The target is a transcriptional regulator with an XRE-family HTH domain, from Neobacillus.

Target sequence, possibly one domain of the protein: MTEAKKDTYIGTGLRRLRKERGWTQEELAGKSKLEPRTIQKLESNENTPTLNTICSLAESFEMEHWEFLKNIKDEMVYRYAEKKHPKS

Starting nanobody, numbered sequentially along the chain: QVQLQESGGGLVQAGESLRLSCAASGGTLSDYIMGWFRQAPGKEREFVASILWSGGSTYAMDFVKGRFTISRDNSKNTLYLQMNSLKPEDTAVYYCAAVGISDTSDSKNPFSYWGQGTQVTVSS

All structures and all gains or losses in binding described here came from computation, not experiment.

The first design combined S57K in CDR2 with T104S, D106N and K108L in CDR3, and was predicted to bind more weakly than the starting nanobody. S57, T104 and K108 had only grazed the target's E20, R15 and T24, respectively, and D106 had no lasting contact. The variant could not be placed reliably on the target, and these faint contacts did not explain the loss.

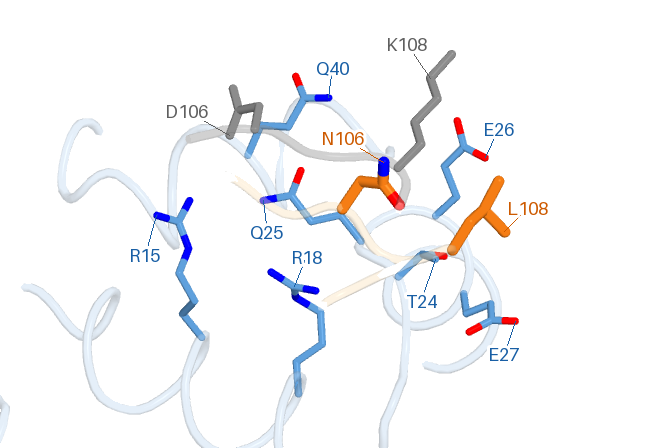
D106N and K108L laid onto the parent's pose near target R15, R18, T24 and Q25, with old side chains gray, new ones orange and target residues blue. Only one of the repeated predictions is pictured each time, with dashes for its possible hydrogen bonds; the text goes by what most predictions agree on, which may be fewer bonds.

I33Y with G100W, also made on the starting nanobody, gave a much poorer predicted binder. I33 in CDR1 had rested against the target's K19 and E20, while the backbone of G100 in CDR3 hydrogen-bonded to K19. Two large aromatic groups may have crowded this area, although the variant's pose was too uncertain to show it.

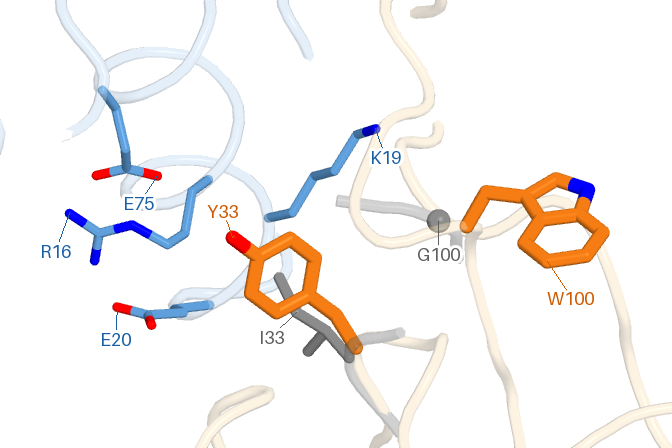
I33Y and G100W overlaid on the parent's pose, beside target R16, K19 and E20.

On its own, the CDR3 change I101Y was predicted to weaken binding greatly. The isoleucine had lain against the target's R16, and no dependable pose emerged with tyrosine. In these surroundings, the loop perhaps could not accommodate the longer, flatter side chain.

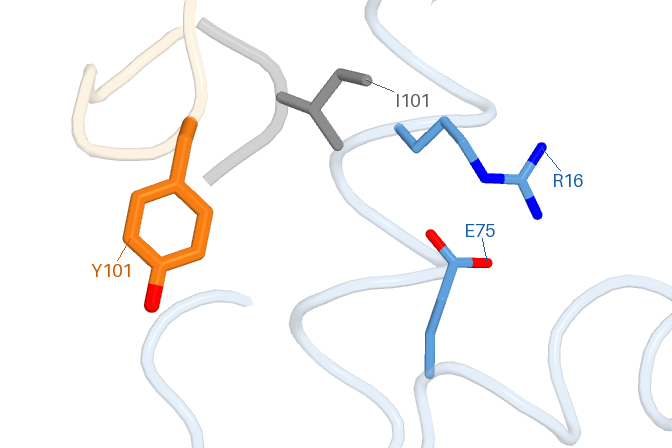
I101Y overlaid on the parent's pose, with target R16 and E75.

A design joining I101Y to G55R, G100D and S105D was predicted to bind far more tightly, and became the parent. Y101 lay against both T12 and R16 of the target, and its backbone hydrogen-bonded to R15. The nanobody's G100 and D103 gave up their backbone bonds to target K19, while P110 gained one and also met target W23.

Neither new aspartate held a persistent contact, and R55 in CDR2 sat near the target's similarly charged R16. The added acids may have suited this basic helix from a distance, or reshaped the loop. Since I101Y alone had ranked much lower, its effect evidently depended on the accompanying changes.

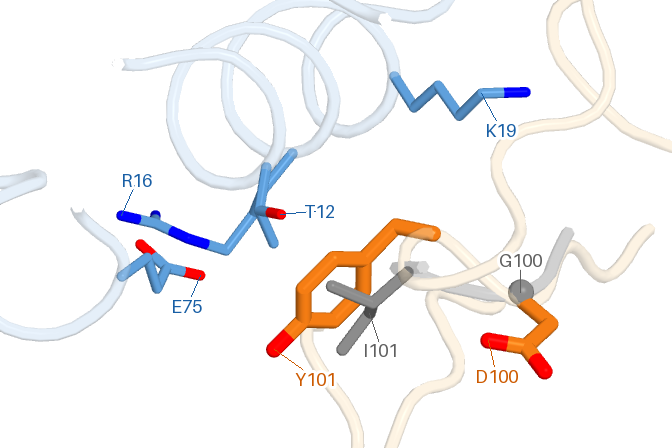
I101Y and G100D, shown with target T12, R16, K19 and E75.

I33M and K108R together made the new parent a much weaker predicted binder, with no trustworthy pose. I33 had been nestled among the target's R16, K19 and E20, whereas K108 only brushed T24. Flexible methionine may have filled that niche less well than branched isoleucine, but the two changes were not separated.

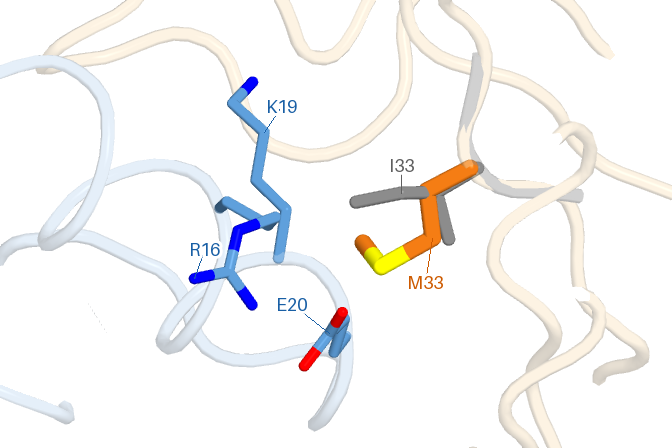
I33M superimposed on the parent's pose, among target R16, K19 and E20.

The design carrying S50K and V99W ranked far lower. S50 in CDR2 had touched the target's E20 and hydrogen-bonded to its backbone, and V99 in CDR3 had leaned on target K19. The model could not settle on a complex. Lysine might seem a natural partner for glutamate, but the existing bond was to the backbone, and both replacements probably needed more room than was available.

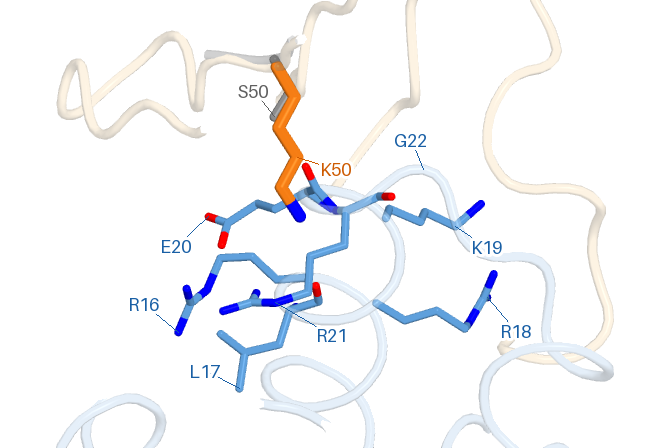
S50K superimposed on the parent's pose, beside the target stretch from R16 to G22.

Combining L52K, Y101H, K108N and P110A was predicted to weaken binding sharply, and left the pose unresolved. L52 in CDR2 and Y101 had both rested on the target's R16, and P110 on G22 and W23. A lysine beside R16 could have added repulsion, while alanine lacked the ring with which proline stiffens a loop. No single change could be blamed.

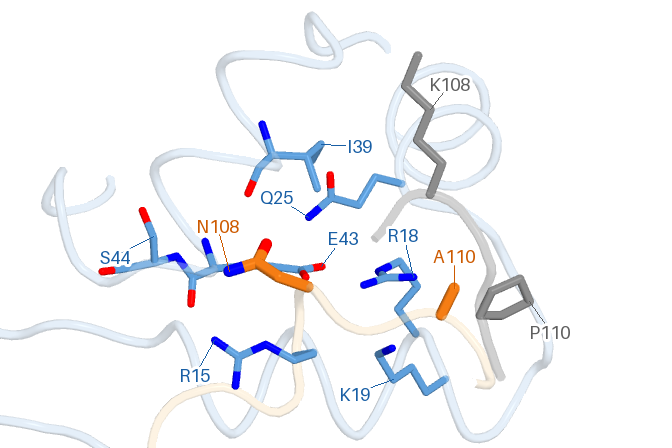
P110A and K108N laid onto the parent's pose, near target R15, R18, K19 and Q25.

L52K with D103E, K108Y and P110F was likewise expected to be a much weaker binder. D103 and K108 had been marginal, skimming the target's R15 and T24, and no reliable new contacts could be read. Like the previous design, this one altered both L52 and P110, which suggested that at least one of those nonpolar side chains mattered.

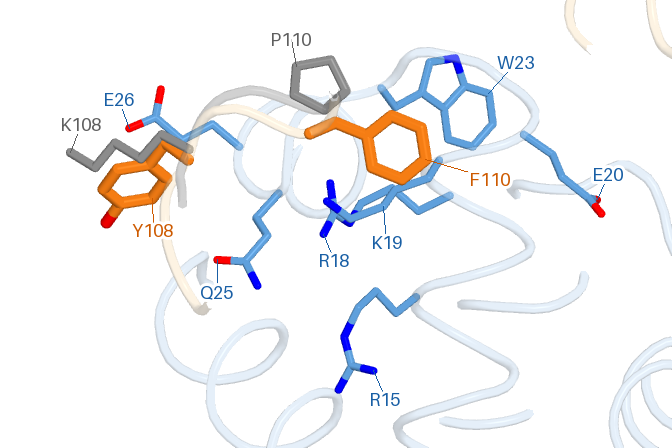
P110F and K108Y laid onto the parent's pose, near target R18, K19, W23 and Q25.

The CDR3 pair Y101L and S102L was predicted to bind more weakly. L101 kept the backbone bond to the target's R15 and the contact with R16, but no longer reached T12. L102 lost serine's slight touch on R15. The nanobody's I33 and L52 also left target R16, and P110 lost its bond to K19. New backbone bonds from D100 and D103 to K19, and a salt bridge from D106 to target R18, apparently did not compensate.

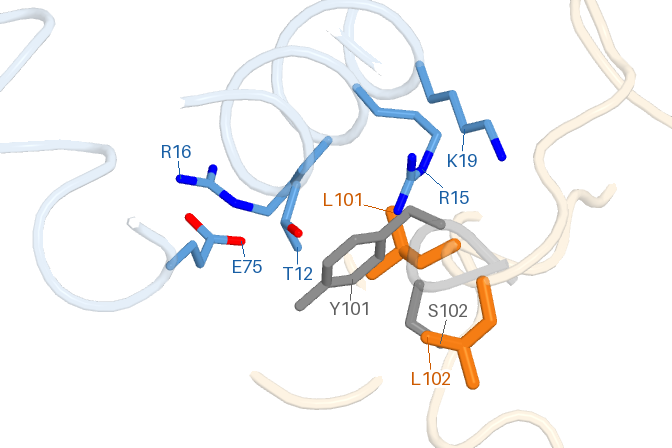
Y101L and S102L, shown with target T12, R15, R16 and K19.

S50P alone ranked far below the parent, and its position on the target was uncertain. Proline has no hydroxyl to reproduce serine's bond with the backbone of target E20, and it can distort a beta strand. Either effect could explain the need for a small polar residue here.

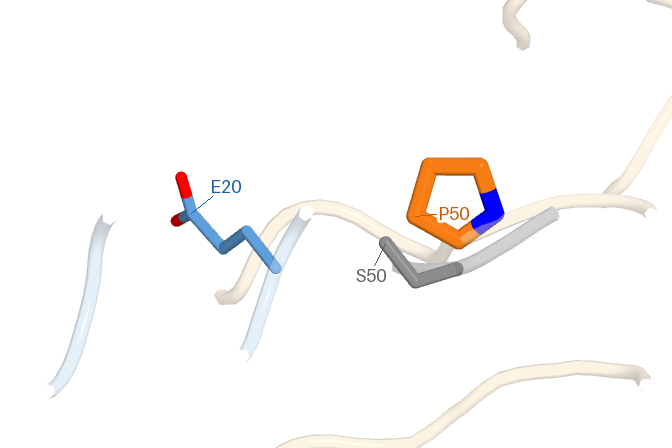
S50P overlaid on the parent's pose, next to target E20.

Another single change, F111N in CDR3, produced a far poorer predicted binder with no credible pose. The phenylalanine had made only light contact with the target's K19 and G22. Its ring may therefore have mattered more for supporting the loop, a job that small, polar asparagine would do badly.

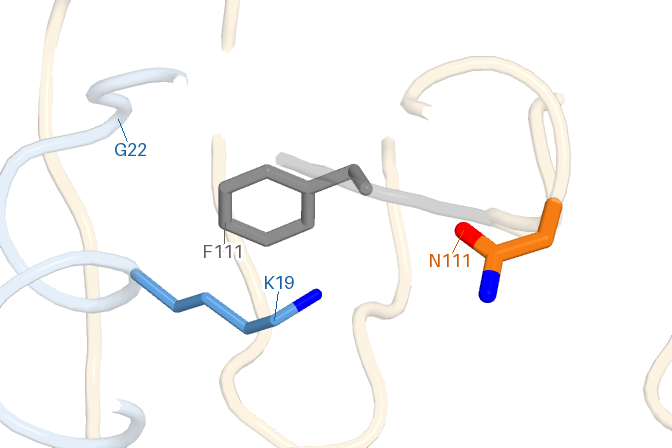
F111N overlaid on the parent's pose, next to target K19 and G22.

With Y101Q, the nanobody was predicted to bind more weakly. Glutamine preserved the backbone bond to the target's R15 but lost the side-chain contacts with T12 and R16. Backbone bonding to target K19 again passed from P110 to D100 and D103, and K108 met target E26. This isolated change suggested that tyrosine's broad ring, well suited to lying along an arginine, was valuable in this parent.

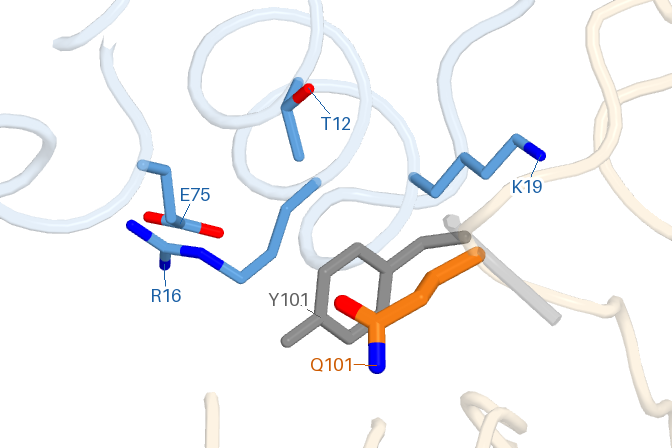
Y101Q, shown with target T12, R16, K19 and E75.

K108A was predicted to strengthen binding, and was carried forward. Lysine had scarcely reached the target's T24, whereas alanine sat against Q25 and used its backbone to hydrogen-bond with R18 and the backbone of Q25. Removing a long, positive side chain probably let CDR3 draw closer to this basic surface. A smaller residue can thus make more contact than a larger one.

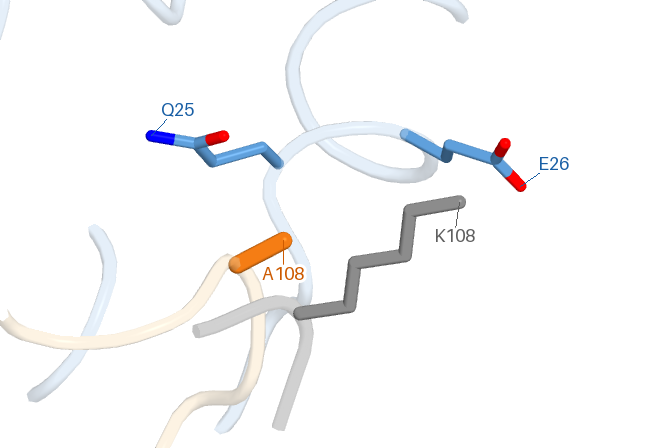
K108A, shown with target Q25 and E26.

On this parent, Y101D with D106E ranked far lower, and the pose shifted. D101 formed a salt bridge with the target's R79 but came near the negative E75, and it lacked tyrosine's contacts with T12, R15 and R16. D106 had by now paired with target K19, a salt bridge that the longer glutamate did not keep. The nanobody's D100 and D103 gained backbone bonds to K19, and D105 met target R18, but these seemed a poor exchange.

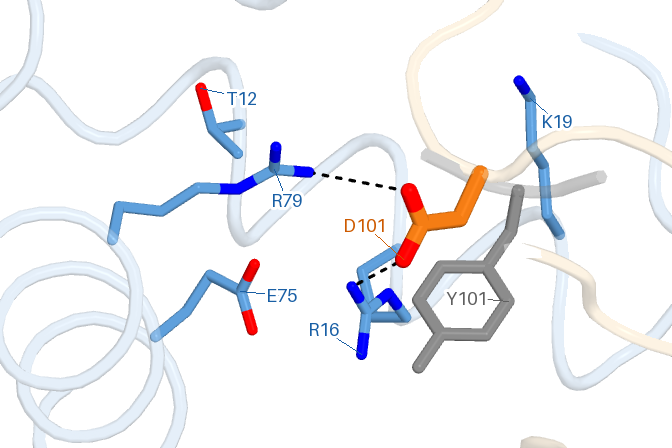
Y101D, shown with target T12, R16, K19, E75 and R79.

N109E left predicted binding essentially unchanged, so the parent was retained. This CDR3 position had bonded to the target's K19 through its backbone, and with glutamate it bonded to R18 as well. The new acid formed no salt bridge, which may explain why the extra charge made little difference.

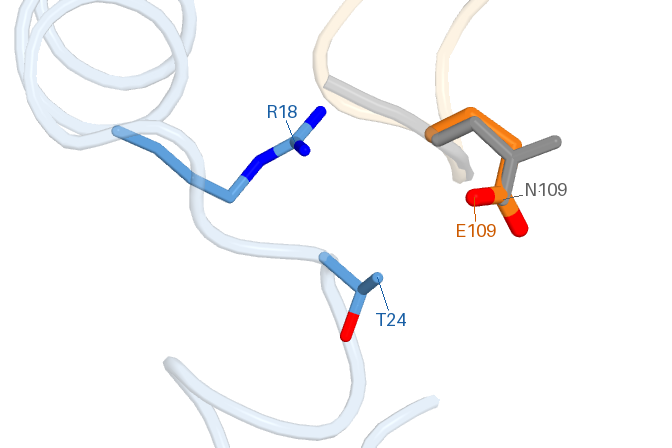
N109E, shown with target R18 and T24.

A design with R55H, Y59F, D103V and F111S was expected to bind much more weakly, and could not be positioned with confidence. R55 had been near the target's R16, Y59 in CDR2 had lain on R21, and D103 had grazed R15. Losing the ring at 111, beside target K19 and G22, echoed F111N, although the other changes may also have contributed.

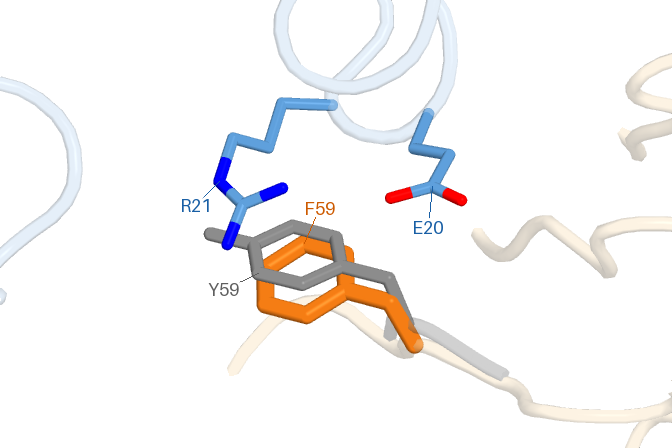
Y59F superimposed on the parent's pose, beside target E20 and R21.

N109E paired with F111Y was a better predicted binder, and became the parent. Y111 pressed against the target's K19 and hydrogen-bonded to its backbone, while E109 only skimmed K19 and T24. Farther away, D31 in CDR1 gained a salt bridge with target R79, and the nanobody's S54 and R55 reached target Y78, although P110 left W23. Since N109E alone had been neutral, the likely source of the gain was tyrosine, which kept the ring and added a hydroxyl. F111Y was not tried separately, however.

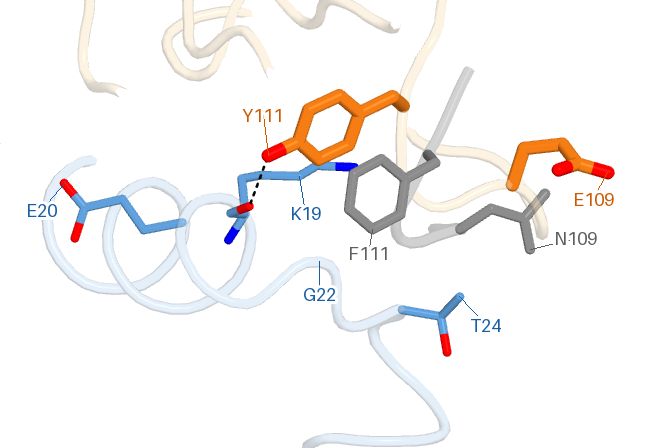
F111Y and N109E, shown with target K19, E20, G22 and T24.

Together, L52R, Y101F, D106S and Y111L were predicted to weaken binding severely, and no convincing pose remained. In this parent, Y101 also hydrogen-bonded to the target's E75 and R79, and D106 formed salt bridges with R15, R18 and K19. The changes removed both tyrosine hydroxyls and that acid, and put an arginine where L52 had met target R16. Any of these could have been costly.

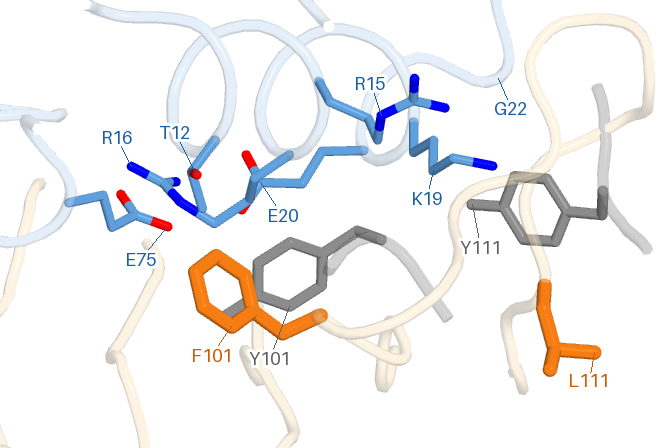
Y101F and Y111L laid onto the parent's pose, near target R15, R16, K19 and E75.

Y101I with P110L was expected to be a far weaker binder. Isoleucine kept only the contact with the target's R16. L110 just grazed K19, losing proline's backbone bond to it and its fit against target G22 and T24. The nanobody's D31, S54 and R55 also lost their links to target R79, Y78 and E75, respectively, suggesting that changes in CDR3 had loosened the other loops' hold.

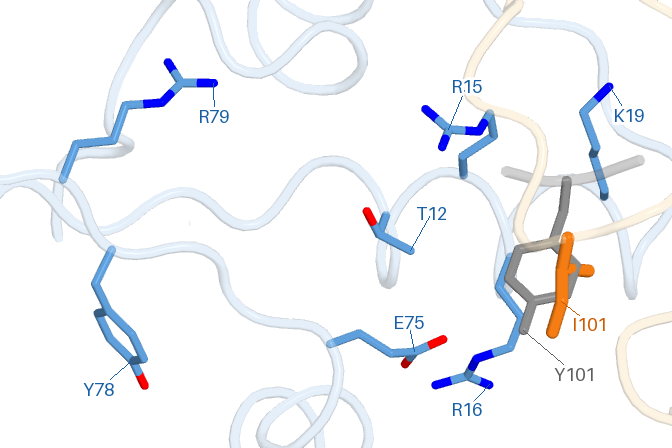
Y101I, shown with target T12, R15, R16, E75, Y78 and R79.

The best design overall was the parent that carried G55R, G100D, I101Y, S105D, K108A, N109E and F111Y. It was predicted to bind far more tightly than the starting nanobody, with a confidently modelled interface.

Final sequence: QVQLQESGGGLVQAGESLRLSCAASGGTLSDYIMGWFRQAPGKEREFVASILWSRGSTYAMDFVKGRFTISRDNSKNTLYLQMNSLKPEDTAVYYCAAVDYSDTDDSAEPYSYWGQGTQVTVSS

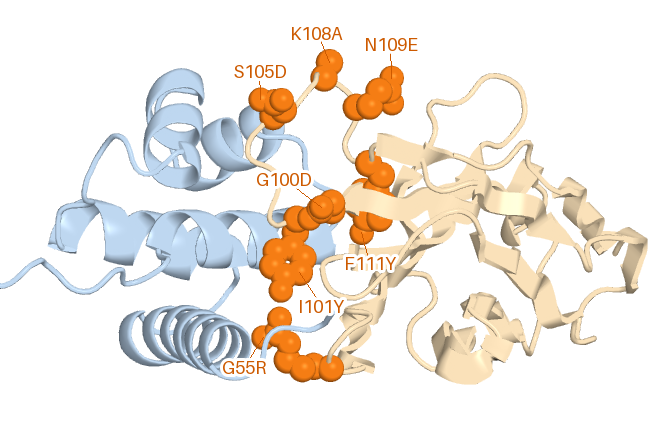
The whole final complex, with the target pale blue, the binder pale orange and side chains that differ from the start as orange spheres.

The predictions favored a binder that covered the target's basic helix from T12 to R21 and the loop after it, while reaching across to E75, Y78 and R79. On the binder, tyrosine at 101 linked the two helical patches with its ring and hydroxyl, though it was favored only once accompanied by G55R, G100D and S105D. Position 111 favored an aromatic ring, preferably tyrosine, against target K19. Aspartate at 106 met the positive cluster of target R15, R18 and K19, and alanine was preferred to lysine at 108.

Around these, the favored design kept a small hydrogen-bonding serine at 50 and nonpolar I33, L52, V99 and P110, although the evidence for those nonpolar residues came only from combined changes. Framework F47 and CDR2's Y59 covered target R21, while the binder's D31 and R55 paired with target R79 and E75. The predictions argued against proline at 50 and against giving up either CDR3 tyrosine for a smaller residue. More tentatively, they disfavored added bulk near target K19 and E20, a positive charge at 52, and replacing the proline at 110.